User: The binder covers a mostly helical surface, rich in nonpolar side chains, on the C-terminal domain of a TetR family transcriptional regulator from Actinomycetes.

The target is: MLGEGPCQGLPDGRVRGQDPIGHVQAARHYAERYRNLRQFYEAVFSALAERGELTSPIEPAALATMTIALINGLQQQWLFDRDSVNVEGAIRTFLLSIIPGLAA

The starting 94-residue minibinder is: MSEEEIKEIKRQKRRQLYYKLILYRFLYKAVSKVDKKLGKAVKQEIKILEKELKENYEELKKEAKKKSDKNGKETIYKKIQELVDEDYKEIKNE

Modelled complex:
Amino acid sequence: MLGEGPCQGLPDGRVRGQDPIGHVQAARHYAERYRNLRQFYEAVFSALAERGELTSPIEPAALATMTIALINGLQQQWLFDRDSVNVEGAIRTFLLSIIPGLAA
Amino acid sequence: MSEEEIKEIKRQKRRQLYYKLILYRFLYKAVSKVDKKLGKAVKQEIKILEKELKENYEELKKEAKKKSDKNGKETIYKKIQELVDEDYKEIKNE
Repeated sequence: MLGEGPCQGLPDGRVRGQDPIGHVQAARHYAERYRNLRQFYEAVFSALAERGELTSPIEPAALATMTIALINGLQQQWLFDRDSVNVEGAIRTFLLSIIPGLAA
Repeated sequence: MSEEEIKEIKRQKRRQLYYKLILYRFLYKAVSKVDKKLGKAVKQEIKILEKELKENYEELKKEAKKKSDKNGKETIYKKIQELVDEDYKEIKNE
């Protein structure tokens, strides 16, 4: 029995009547959005990898995870100090480091 | 949640949309050369992001106008409009 426990362990969304169904739905909605976003980035990086357009040995799934973390982290740094980070420049530099065909 | 907190959440959302739009425009440039279907999917997401960002700016403009009318002071409205225009300029300079 090596299977991991599935996510089905969550309540039906009507936990003890005090938690609004909207709260459970919102949490499930965000998890779906995160998975869809990661899969979307992974598909993009996979297509680039198949055509030899990536210079990185990092797997497309890991690149997708890193991209999500980068955007969130850049947003967070900007919130603490708006002048501390050039968000557009950071995104461009990251992508150019793994997709040299983007050189403009 | 206070009015100030709501404004800050909306501002953070607007910046998040902008950063994601920058990312997707770069991804589109790269992937459209190698996968037409995926390129179209990225472009559709770009259009959704552009629409959401435009709607957020229009809402901010409406709020600025309402505050100016209530206070009777056009200078407050103009100041907020300048901030909105500044954010929009950053999007155009991608």

How should I read the comparisons?

Expert: All structures and outcomes here are computed, not measured. Each variant is compared with its parent, the best design so far, and mutations always refer to the binder.

User: Does Y24W with E94D help or hurt binding?

Expert: It is predicted to hurt badly. In helix 1, Tyr24 rests on target Phe40 and Tyr41. Tryptophan keeps both, adds Leu37 and hydrogen-bonds to Tyr41, while binder loop residue 94 makes no lasting contact either way. These contacts don't explain the loss.

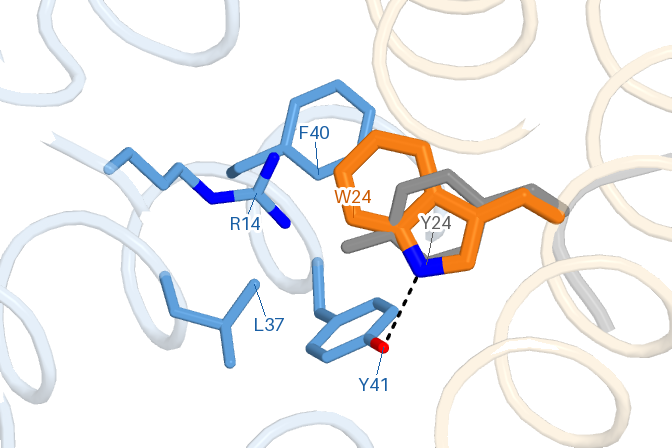
Y24W near target Leu37, Phe40 and Tyr41, with the old binder overlaid on the new pose, the old side chain gray, the new orange and target residues blue. Only one of the repeated predictions is pictured each time, with dashes for its possible hydrogen bonds; the description keeps to bonds found in a majority of the models.

User: Would Y24V with V34E make a stronger or weaker binder?

Expert: Much weaker, by prediction. The smaller Val24 loses target Tyr41. At the end of helix 1, Glu34 forms a salt bridge with target Arg51, but gives up valine's backbone hydrogen bond and Ala47 contact, and sits near the like-charged Glu53. The pose shifts, and either mutation could be responsible.

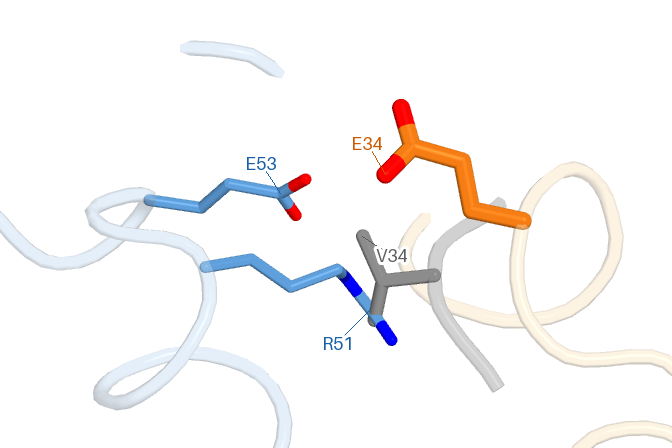
V34E near target Arg51 and Glu53, with the old binder overlaid on the new pose.

User: Is L23A with F26Y affinity-enhancing, affinity-reducing or neutral?

Expert: Neutral in the model, so the parent stays. Leu23 nestles among target Tyr41, Thr67, Ile71, Ile91 and Leu95, a pocket alanine only grazes. Tyr26 keeps phenylalanine's contacts with target Arg92 and Leu95. The pose shifts and binder Asp35 pairs with target Arg51, which may compensate.

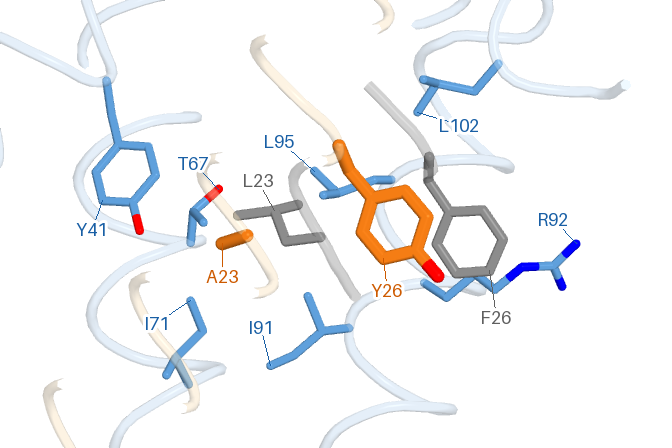
L23A and F26Y with target Tyr41, Thr67, Ile71, Ile91, Arg92 and Leu95.

User: With A41W, is binding increased, decreased or unchanged?

Expert: Predicted binding is decreased. Alanine in helix 2 hardly reaches target Phe40, whereas tryptophan lies against it, and the binder's Asp35 gains a salt bridge to target Arg51. The contacts leave the decline unexplained.

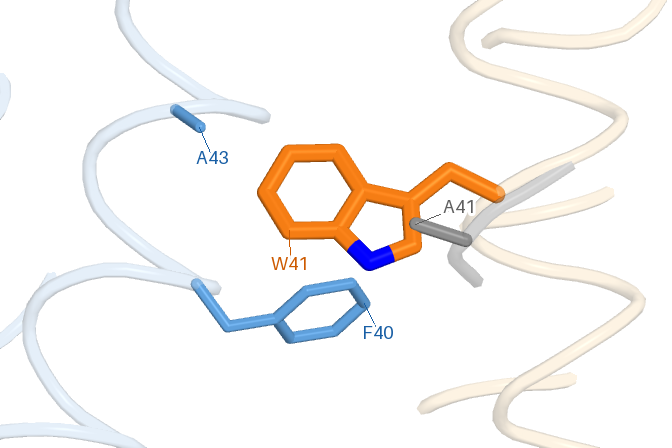
A41W beside target Phe40 and Ala43.

User: Does E45Y help or hurt?

Expert: It is expected to hurt. Glu45, in helix 2, leans on target Phe40. Tyrosine instead meets target Gly5 and Pro6 and hydrogen-bonds to the Cys7 backbone, perhaps a poor trade for covering an aromatic ring.

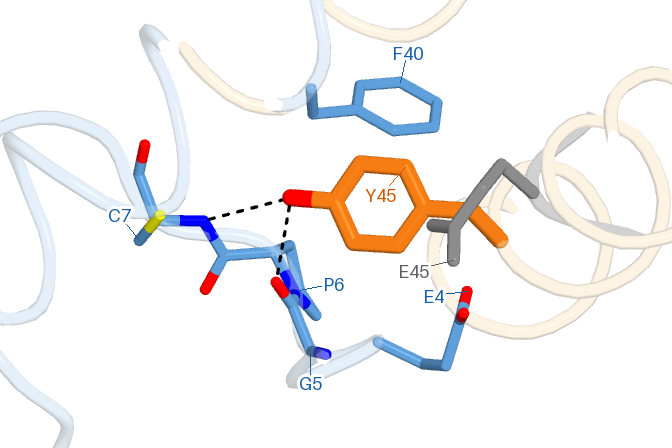
E45Y with target Gly5, Pro6, Cys7 and Phe40.

User: Would R15H with Q16Y be stronger or weaker?

Expert: Stronger, as modelled, and this variant becomes the parent. In helix 1, histidine keeps arginine's contact with target Trp78. Gln16 only brushed target Gln75, while tyrosine's ring reaches Gly5 and Ile71. That extra nonpolar contact may help, but neither mutation appears alone.

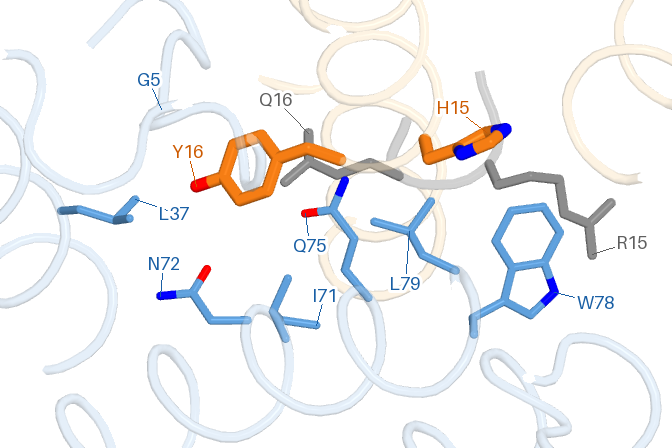
R15H and Q16Y with target Gly5, Ile71, Gln75 and Trp78.

User: How would you classify A30V?

Expert: Strongly affinity-reducing, by prediction. Ala30, in helix 1, fits against target Leu48, Ile99 and Leu102. Valine loses Leu48, while binder Leu27 loses target Phe45 and binder Lys29 loses target Leu102. The branched side chain probably props the helix away from a close fit.

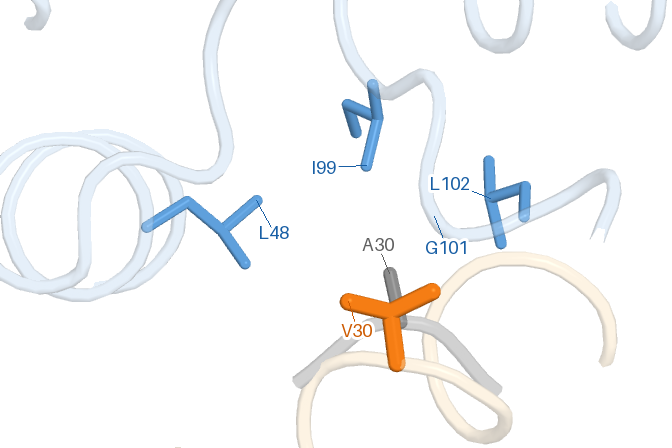
A30V among target Leu48, Ile99 and Leu102.

User: Do F26Y and L49S together increase or decrease binding?

Expert: Computed binding is about unchanged, and neither is kept. Tyr26 again meets target Arg92 and Leu95, and residue 49 in helix 2 has no stable target contact before or after. Binder Val34 gains target Ala47, while binder Leu27 loses Val44 and Phe45. The added hydroxyl at 26 brings no evident benefit.

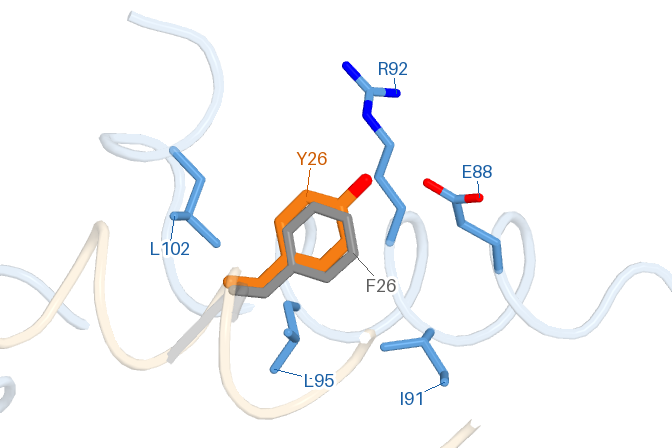
F26Y beside target Arg92, Leu95 and Leu102.

User: Does L23Y with V31P help or hurt?

Expert: It is predicted to hurt greatly, and the binder cannot be placed reliably. Tyrosine may overfill the pocket that holds Leu23. Proline, replacing a valine that touches target Val44, may disrupt helix 1. Either could suffice.

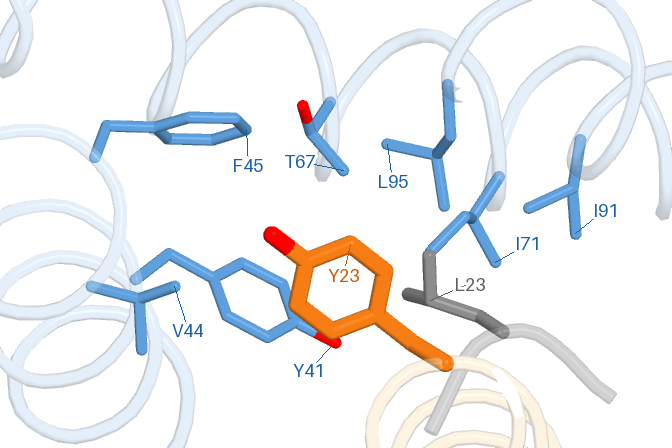
L23Y with target Tyr41, Thr67, Ile71, Ile91 and Leu95.

User: Is Y19V with V42F stronger or weaker?

Expert: Weaker in the prediction. Val19, in helix 1, keeps target Val87 and adds Ile71; Phe42, in helix 2, keeps target Phe40 and adds Val44. However, binder Leu27 loses target Val44 and Phe45, and binder Lys29 loses its hydrogen bond to the target Leu102 backbone. Local gains may come at the neighbours' expense.

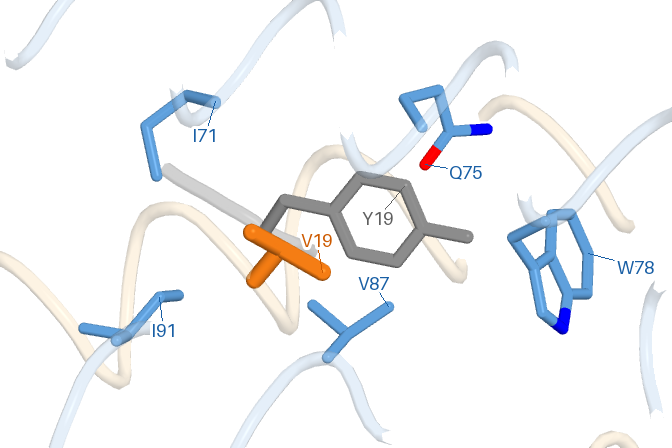
Y19V near target Ile71, Gln75 and Val87.

User: Where does Y16F with L27D fall on affinity?

Expert: It is modelled as sharply affinity-reducing, with no trustworthy pose. Phenylalanine merely removes the hydroxyl from the ring meeting target Gly5 and Ile71. Aspartate puts a charge where helix 1's Leu27 contacts target Tyr41, Val44 and Phe45. Burying that charge seems the likelier cause, though it is not isolated.

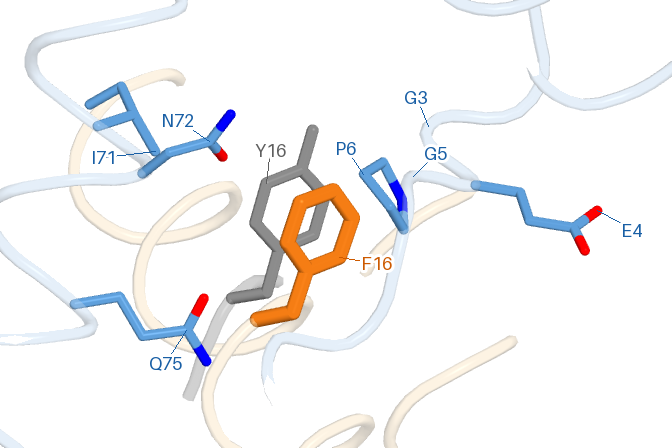
Y16F near target Gly5, Ile71 and Gln75, with the variant overlaid on the parent's pose.

User: With I22V and I91L, is binding increased, decreased or unchanged?

Expert: Essentially unchanged, by computation, so the parent stands. The shorter Val22 in helix 1 still reaches target Glu88 and Ile91. The binder's own residue 91, in helix 3, goes from no regular contact to skimming target Glu88, while binder Tyr88 loses target Trp78 and Arg82. These conservative swaps appear tolerated.

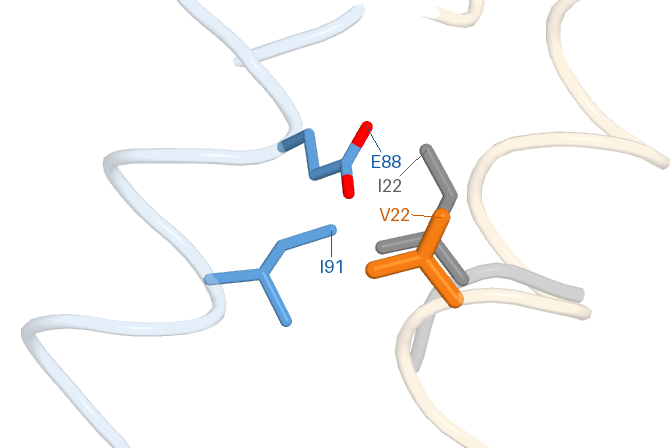
I22V beside target Glu88 and Ile91.

User: Does K13R with D35F help or hurt?

Expert: It is expected to hurt severely, leaving no dependable pose. Lys13 in helix 1 only grazes target Glu4 and Cys7, as the loop residue Asp35 does Ala47. Such light contacts don't explain the result, though replacing a polar loop residue with phenylalanine might disturb the turn.

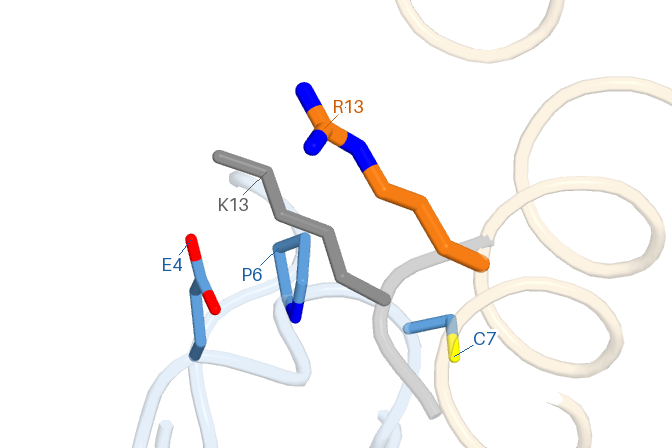
K13R near target Glu4, Pro6 and Cys7.

User: Would V31M be stronger or weaker?

Expert: Far weaker, as predicted. Methionine keeps valine's contact with target Val44 and extends to Leu48, but binder Leu27 loses target Phe45. Despite new contacts elsewhere, the longer side chain may crowd this stretch of helix 1.

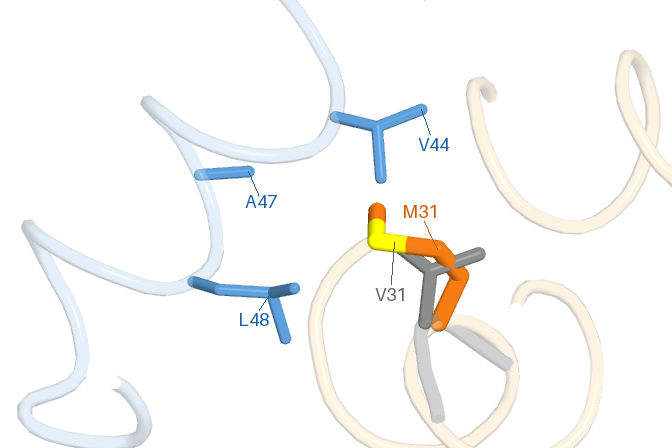
V31M with target Val44, Ala47 and Leu48.

User: How would you classify K33Y?

Expert: Markedly affinity-reducing in the model, which finds no convincing placement. Lys33, late in helix 1, hydrogen-bonds to the backbone of target Gly101. A stiff, uncharged ring probably cannot stand in for lysine's flexible reach and amino group.

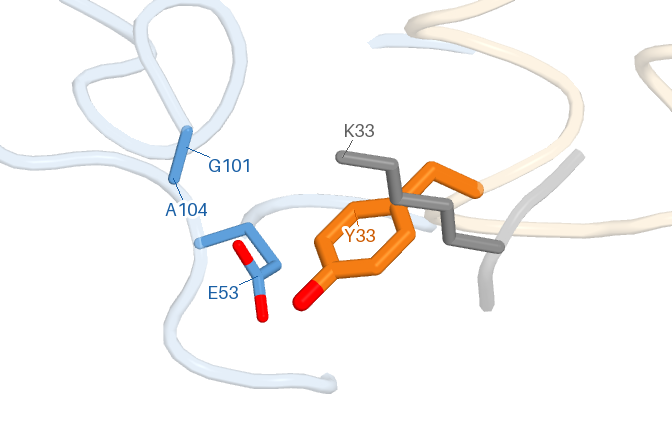
K33Y near target Glu53, Gly101 and Ala104, with the variant overlaid on the parent's pose.

User: Does F26M increase or decrease binding?

Expert: Predicted binding is increased, and the mutation is kept. Methionine retains target Arg92 and Leu95 and adds Leu102, suggesting that a flexible chain follows this surface better than phenylalanine or tyrosine. Binder Glu8 also gains a salt bridge with target Arg82, although binder Arg11 now sits near that same positive charge.

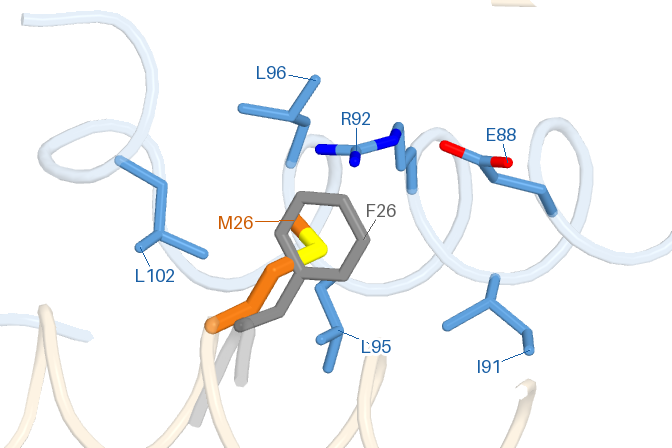
F26M with target Arg92, Leu95 and Leu102.

User: Which design comes out best overall?

Expert: The one carrying R15H, Q16Y and F26M. It is predicted to bind better than the start, with a confidently modelled interface.

Its sequence is: MSEEEIKEIKRQKRHYLYYKLILYRMLYKAVSKVDKKLGKAVKQEIKILEKELKENYEELKKEAKKKSDKNGKETIYKKIQELVDEDYKEIKNE

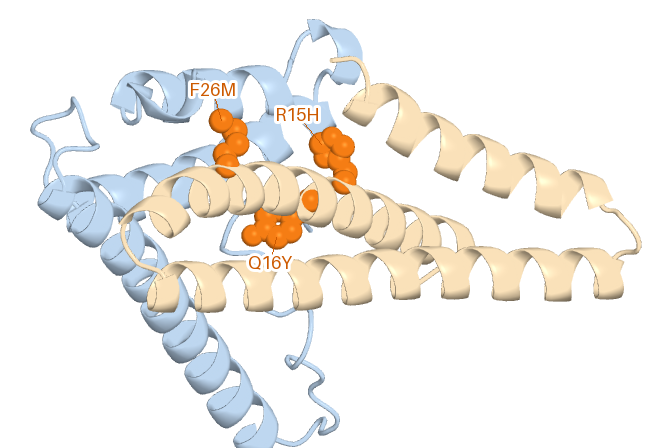
The final complex, with the target pale blue, the binder pale orange and side chains that differ from the start as orange spheres.

User: What does this target want from a binder?

Expert: The predictions favor a closely fitted, nonpolar face on helix 1. That means leucine at binder position 27 against target Tyr41, Val44 and Phe45, a small alanine at 30 against Leu48, Ile99 and Leu102, compact valine at 31 against Val44, and flexible methionine at 26 along Arg92, Leu95 and Leu102. Leucine at 23 fills the pocket by target Ile71 and Ile91, though alanine is tolerated alongside F26Y.

Around that core, they favor binder His15 and Tyr16 as a pair, meeting target Trp78 and Ile71, and Lys33 near the target's Gly101 backbone. Binder Tyr24, Val42 and Glu45 cover target Phe40, and Val34 meets Arg51, though the evidence at 24, 34 and 42 comes only from paired mutations.

They argue against extra bulk at binder positions 30, 31 and 41, against tyrosine at 33 or 45, and, less certainly, against a charge at 27, a ring at 23 or proline within helix 1. A new contact often accompanies weaker predicted binding, so judge each mutation by what its neighbours lose as well.